# Tuning a minibinder against a VOC family protein

The starting design is a 76-residue minibinder that rests its second helix across strands and loops of its target, a VOC family protein from Actinomycetes. All structures and binding effects described here are computed predictions, not measurements.

Target sequence: MTFTDLYHVGVVVADLDAAAAEFEQLLGVRWARPRQQTLRIRTQEGTITPQFRYTYSQGITGQPLIELIEAAEGTPWWPGAGVTSALHHIGFWADPLASTAARLSAAGAPVEAAVLDRSGSPRVFTYHQLVHGPRVELVDPAQQEAMYAWINEEGG

Starting design: MSEEKRKILERIEELAVELNKKLGNRYPEVKADTAEEILQFAYLMLFTVEQAGLLKSDPDVKAKYKEIEELIKKLE

Predicted complex (target, then binder):
Amino acid sequence: MTFTDLYHVGVVVADLDAAAAEFEQLLGVRWARPRQQTLRIRTQEGTITPQFRYTYSQGITGQPLIELIEAAEGTPWWPGAGVTSALHHIGFWADPLASTAARLSAAGAPVEAAVLDRSGSPRVFTYHQLVHGPRVELVDPAQQEAMYAWINEEGG
Amino acid sequence: MSEEKRKILERIEELAVELNKKLGNRYPEVKADTAEEILQFAYLMLFTVEQAGLLKSDPDVKAKYKEIEELIKKLE
């Protein structure tokens, strides 16, 4: 994993539609059609099954994107009461995800949250705690082609 | 665990295995022994087939996806 695998910056926001509109009006950002999905996520405190609503700024591979995730209490995307927005993570493509996550953990950046397959290996993504910085997200490149197809859909 | 819930979980696992086949067996096929392992696998399948665009392009995937969702509701 190198800096050229930088994929996106993730921002949690209290009001996704308002935040997306503000970025569009002030900075000309175009957004994918927001979508809502459910995942079962292993956290340090147990397993949760959050539903989350999110979008990405449109763009090409190799250009850093912005992800907006609607904040929800009881999920990894909760910035605290009264917080309207917060930087949440910096995301990188990680090939392969599992061994890269293991290397980060061994080097002192423990897994904060992960999606696990049946064998206990991380899939989709992991979040890693840093001592001095925001979370790092590692993302499984198996999703890359489908993600960019959605991100750049016309009308989204 | 009740016999009804066991049968529901078995059906969920069966459907999730079929979805994994549609993904080219992207994820390992390990026999799940607990409800938690089965649900973890099922939610991973639902997420992944949607991300892959298969809900739009494959009616069989869409039907299985919907059936898993309904079965999970019955575990409540």

Along that helix, binder E36, L39 and Y43 meet target R40, while binder F47 lies against target Q37, L39 and V124. The target loop around R118 faces binder E13 from the first helix, P28 and V30 from the connecting loop, and Q40 and F41 from the second helix.

Each variant is made from, and compared with, the best design so far, called the working design.

## Variant 1

What does L to V at position 39 do?

Result: Predicted affinity is about the same, and the starting design stays. Both side chains reach target R40 from the second helix, so the smaller valine appears sufficient here.

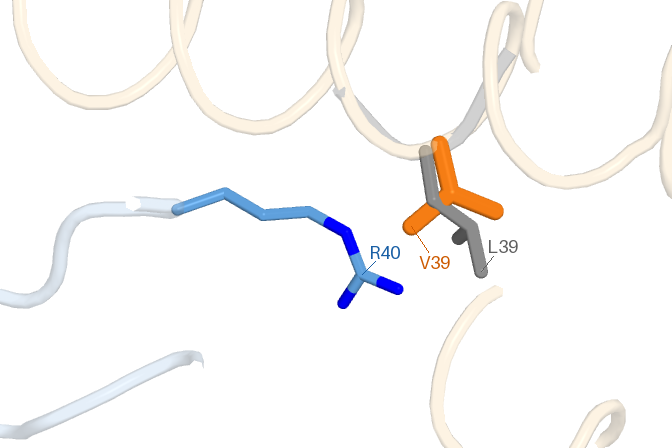
L to V at position 39 beside target R40, with the old side chain gray, the new one orange and target residues blue. These views use one predicted model apiece and draw its polar contacts as dashes; the description keeps to bonds found in a majority of the models.

## Variant 2

How does D to E at position 33 fare?

Result: It is predicted to strengthen binding and enters the working design. Neither acid makes a lasting target contact from this loop position, and binder L44 loses its packing against target R123. The contacts do not explain the gain.

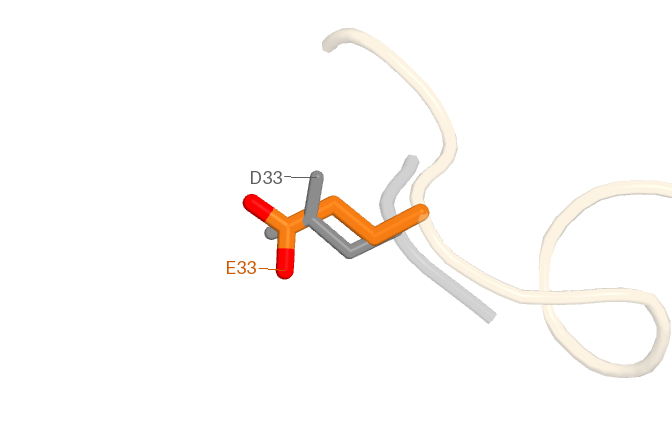
D to E at position 33, with no target residue near enough to draw.

## Variant 3

What follows from P to Q at position 28 with E to L at position 50?

Result: Predicted affinity is much lower, and both are dropped. In the second helix, L50 settles against target Q37, which glutamate only grazed, but loop residue 28 loses its contact with target D117. Removing a rigid proline may loosen the loop, although either substitution could be responsible.

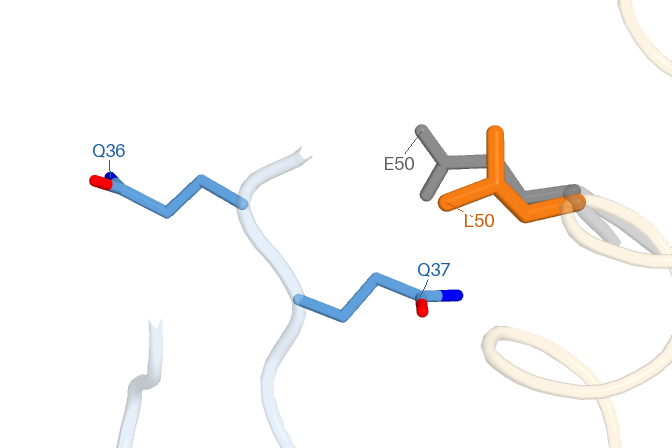
E to L at position 50, with target Q36 and Q37.

## Variant 4

What about E to P at position 36 with F to Y at position 47?

Result: The pair is predicted to destabilize the complex greatly and is discarded. Binder Y47 keeps phenylalanine's contacts, whereas P36 gives up the salt bridge to target R40. The lost charge, proline's backbone constraints or the added hydroxyl could each contribute.

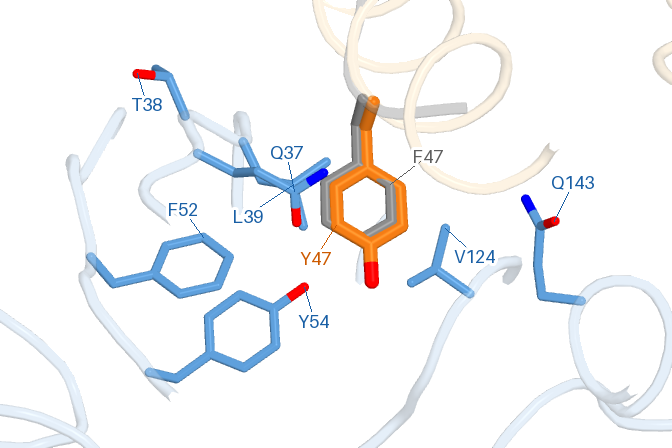
F to Y at position 47, among target residues including Q37, L39 and V124.

## Variant 5

Does E to D at position 13 make a difference?

Result: Predicted affinity is higher, and D13 joins the working design. The salt bridge to target R118 persists, and binder A32 now touches that arginine too. The shorter acid may hold R118 closer to the binder's loop.

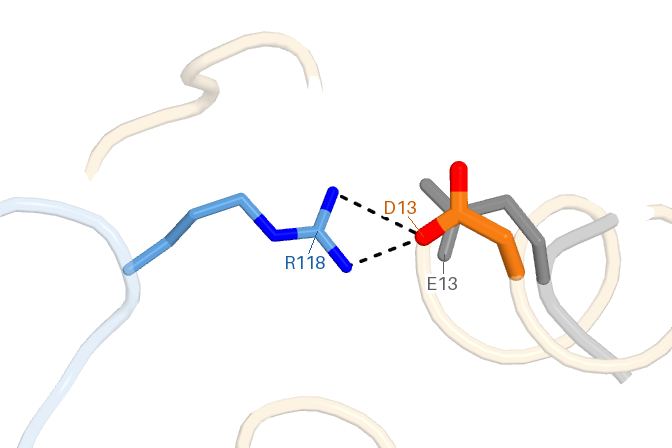
E to D at position 13, with target R118.

## Variant 6

What is the effect of Y to E at position 43?

Result: This substitution is predicted to weaken binding, so tyrosine stays. Glutamate still meets target R40 and T49 but loses T38, and it forms no salt bridge with the arginine. A broad ring seems to cover this strand surface better.

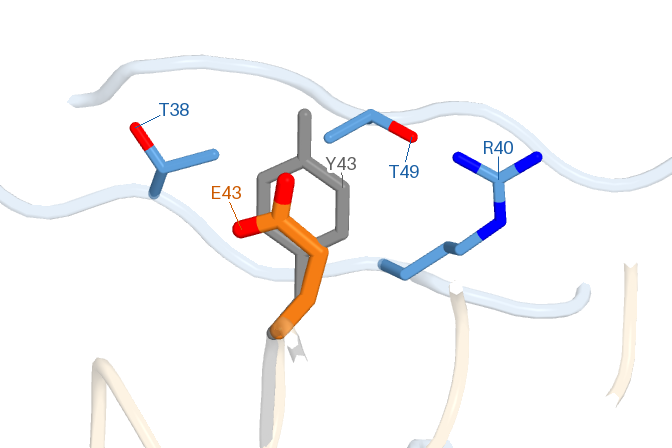
Y to E at position 43, facing target T38, R40 and T49.

## Variant 7

How do E to A at position 36 and L to V at position 39 act together?

Result: Predicted affinity is far lower, and neither is kept. The salt bridge to target R40 disappears, binder V39 has no steady contact, and binder Q40 stops packing against target L116. Valine alone was tolerated in an earlier design, which points toward the missing acid, though the substitutions may compound each other.

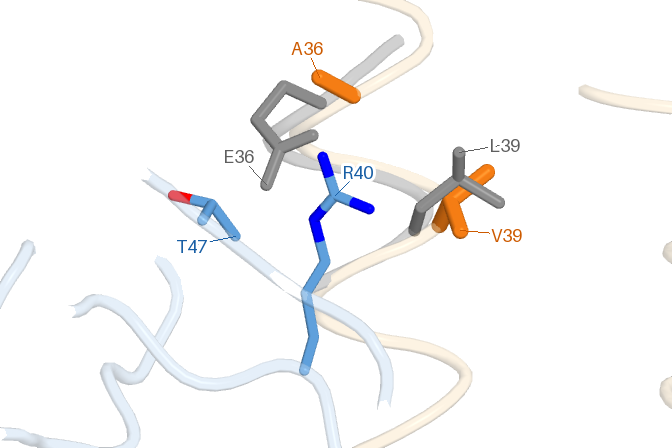
E to A at position 36 and L to V at position 39, with target R40 and T47.

## Variant 8

What happens with E to D at position 37 and I to V at position 38?

Result: They are predicted to stabilize the complex, and both pass into the working design. In the second helix, D37 makes a backbone hydrogen bond with target R118, which glutamate only brushed, while residue 38 stays peripheral. Binder E36 gains packing against target R40, and binder A32 loses its contact with target R118. Smaller side chains may let the helix seat better, but neither can be credited alone.

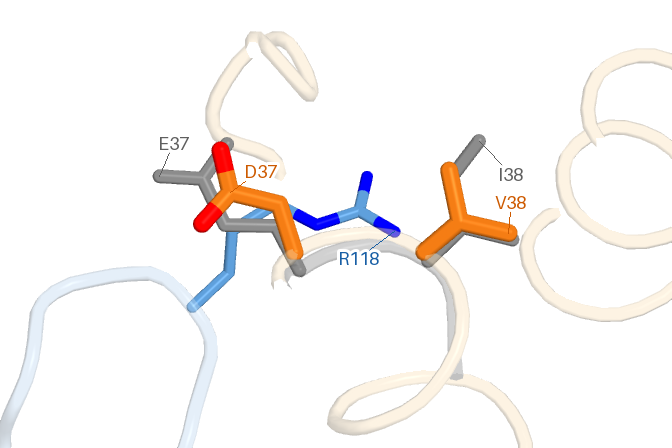
E to D at position 37 and I to V at position 38, near target R118.

## Variant 9

How does the design respond to Q to Y at position 40?

Result: Predicted affinity is lower, so glutamine remains. Tyrosine touches target R40, R42, T47 and L116 and hydrogen bonds to T47, but glutamine's bonds to the backbone of target L116 and D117 vanish. Binder P28, E36 and D37 also lose contacts, suggesting that the bulky ring disturbs the surrounding fit.

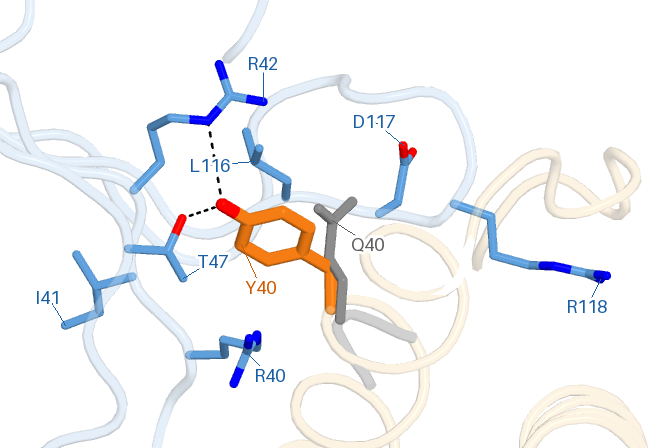
Q to Y at position 40, with target residues including R40, R42, T47, L116 and D117.

## Variant 10

What comes of D to V at position 13 with Y to F at position 43?

Result: The combination is predicted to weaken binding and is set aside. Binder F43 preserves the ring's contacts, but V13 cannot form the salt bridge to target R118. Binder D37 pairs with that arginine instead, while binder V30 loses its backbone bond to it and its contact with target S119. This rearrangement is a plausible cause, though the missing hydroxyl may also matter.

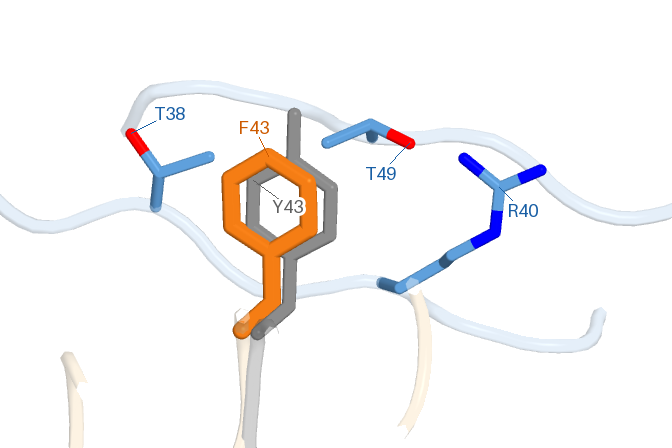
Y to F at position 43, with target T38, R40 and T49.

## Variant 11

What does E to Q at position 36 change?

Result: It is predicted to destabilize the complex, and glutamate is retained. Glutamine hydrogen bonds to target T47 but loses both the salt bridge and the packing with target R40. Because the side chains are similar in size, charge is the likely difference, consistent with variants 4 and 7.

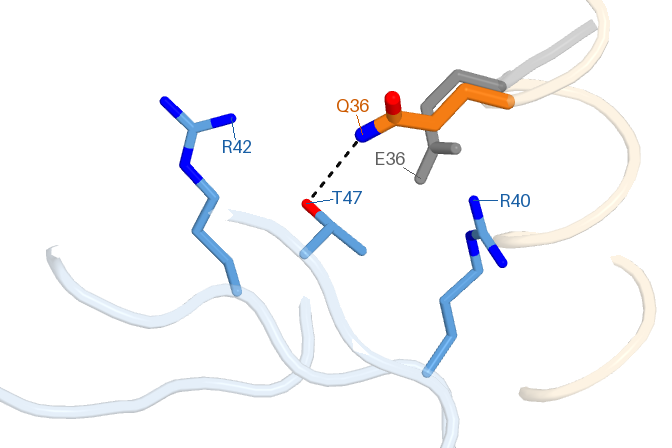
E to Q at position 36, with target R40, R42 and T47.

## Variant 12

How does L to M at position 44 compare?

Result: Predicted affinity is lower, and leucine stays. From the second helix, methionine keeps contact with target D117 and R123 and adds V115. Elsewhere, binder R26 reaches target A142, while binder V30 leaves target S119. The contacts give no clear explanation, though a flexible methionine may cost more to hold in place.

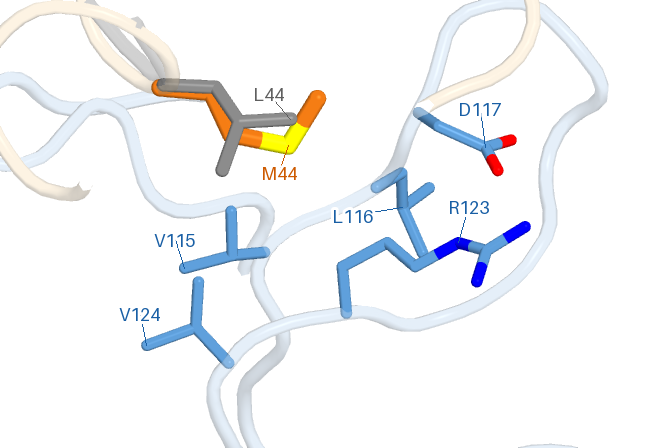
L to M at position 44, with target residues including V115, D117 and R123.

## Variant 13

What do Y to I at position 27 and D to M at position 37 do?

Result: Together they are predicted to weaken binding sharply, and neither carries forward. Binder I27 still meets target R123 from the loop, and binder M37 keeps the backbone bond to target R118 while adding packing. However, binder P28 and V30 lose touch with target D117 and S119, respectively. A shifted loop or the loss of an acid near the arginine could be responsible.

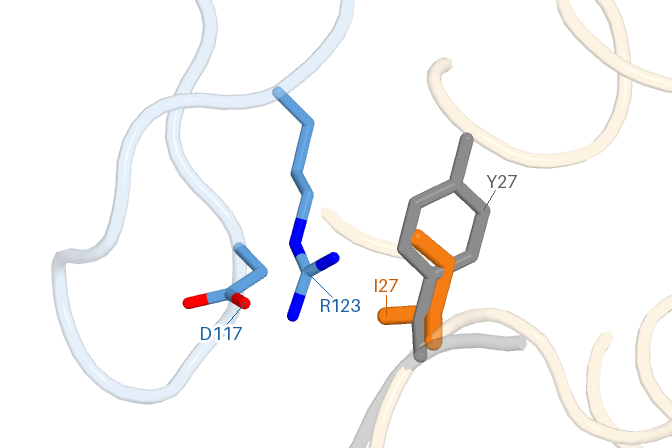
Y to I at position 27, with target D117 and R123.

## Variant 14

What about K to Y at position 31 with V to F at position 38?

Result: Predicted affinity is lower, leaving the working design unchanged. Neither position engages the target much before or after, yet binder Q40 loses its hydrogen bond to the backbone of target L116. One or both rings may alter the binder's fit indirectly.

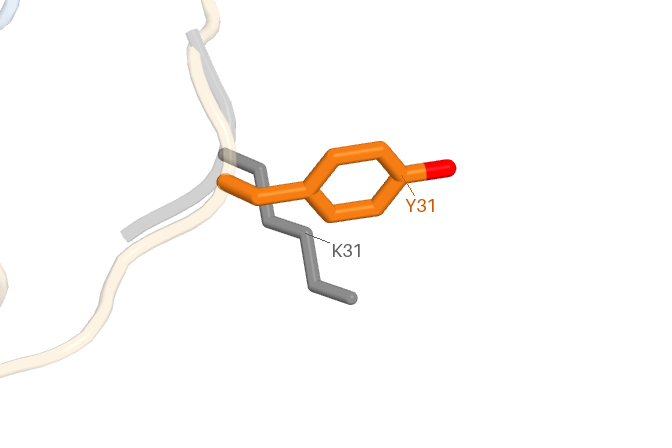
K to Y at position 31, with no target residue close enough to show.

## Variant 15

What is the effect of D to L at position 37?

Result: It is predicted to destabilize the complex severely, so aspartate stays. The variant cannot be placed reliably on the target, leaving the fate of the backbone bond to target R118 unknown. Together with variant 13, this suggests that a hydrophobic side chain suits this spot less well than an acid.

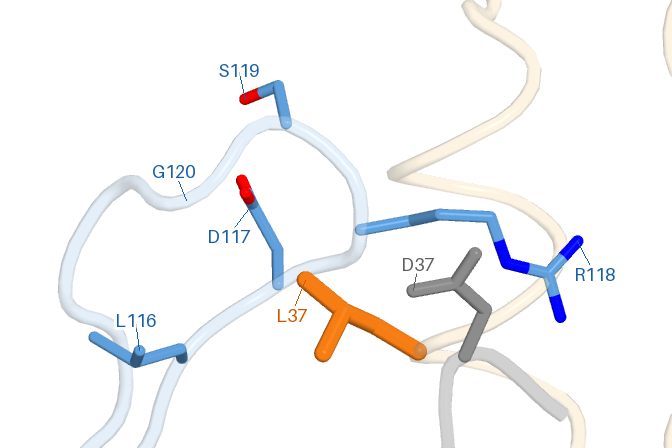
D to L at position 37, overlaid on the earlier design's pose beside target L116 through G120.

## Variant 16

How does D to Y at position 13 fare?

Result: Predicted affinity is much lower, and the substitution is dropped. Tyrosine finds no stable partner, and the salt bridge to target R118 is gone. Binder D37 also loses its bond to that arginine, and binder V30 parts from target S119. As in variant 10, the acid appears to organize neighboring contacts.

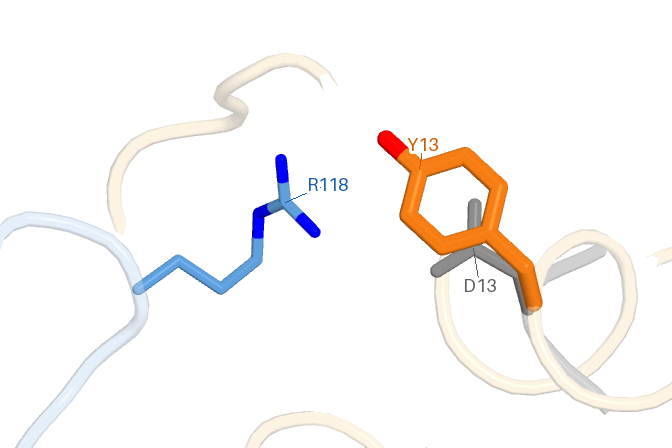
D to Y at position 13, with target R118.

## Variant 17

What happens with Q to D at position 40 and Q to S at position 51?

Result: Predicted affinity is essentially unchanged, and the working design stands. Binder D40 trades hydrogen bonds to the backbone of target L116 and D117 for salt bridges to target R40 and R42. Farther along the helix, S51 keeps a hydrogen bond to target Q37 but loses those to R35 and Y54. Binder E36 also loses packing against target R40. Gains and losses may cancel.

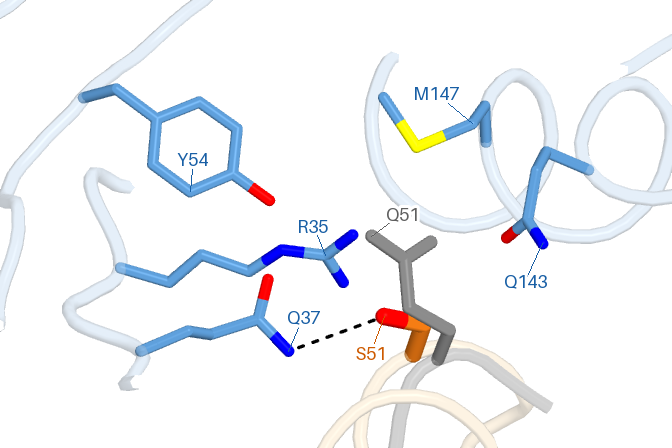
Q to S at position 51, with target residues including R35, Q37 and Y54.

## The final design and what the target wants

The best design is variant 8, which carries E to D at position 13, D to E at position 33, E to D at position 37 and I to V at position 38. Its predicted affinity is far higher than the starting design's, and its interface is modelled with confidence.

Final design: MSEEKRKILERIDELAVELNKKLGNRYPEVKAETAEDVLQFAYLMLFTVEQAGLLKSDPDVKAKYKEIEELIKKLE

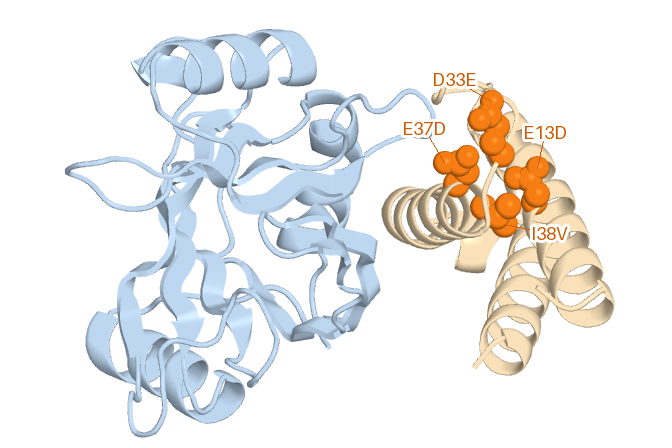
The whole final complex, with the target pale blue, the binder pale orange and side chains that differ from the start as orange spheres.

The predictions favor acids facing the target's arginines: aspartate at binder position 13 for target R118, and glutamate at binder position 36 for target R40. They also favor binder D37 paired with V38, and E33 for reasons the contacts leave open. Binder V30 and D37 hold target R118 through backbone hydrogen bonds.

Around these charges, the favored binder lays aromatic Y43 and F47 across the target's strands and sets Y27, P28, F41 and L44 against the loop running from target D117 to R123. Binder Q40 and Q51 supply hydrogen bonds, although aspartate and serine together do about as well.

The predictions argue against removing the acids at binder positions 13, 36 and 37, and against tyrosine at 40, glutamate at 43 or methionine at 44. A side chain that touches more of this target does not necessarily raise predicted affinity, especially when contacts around target R118 are lost in exchange.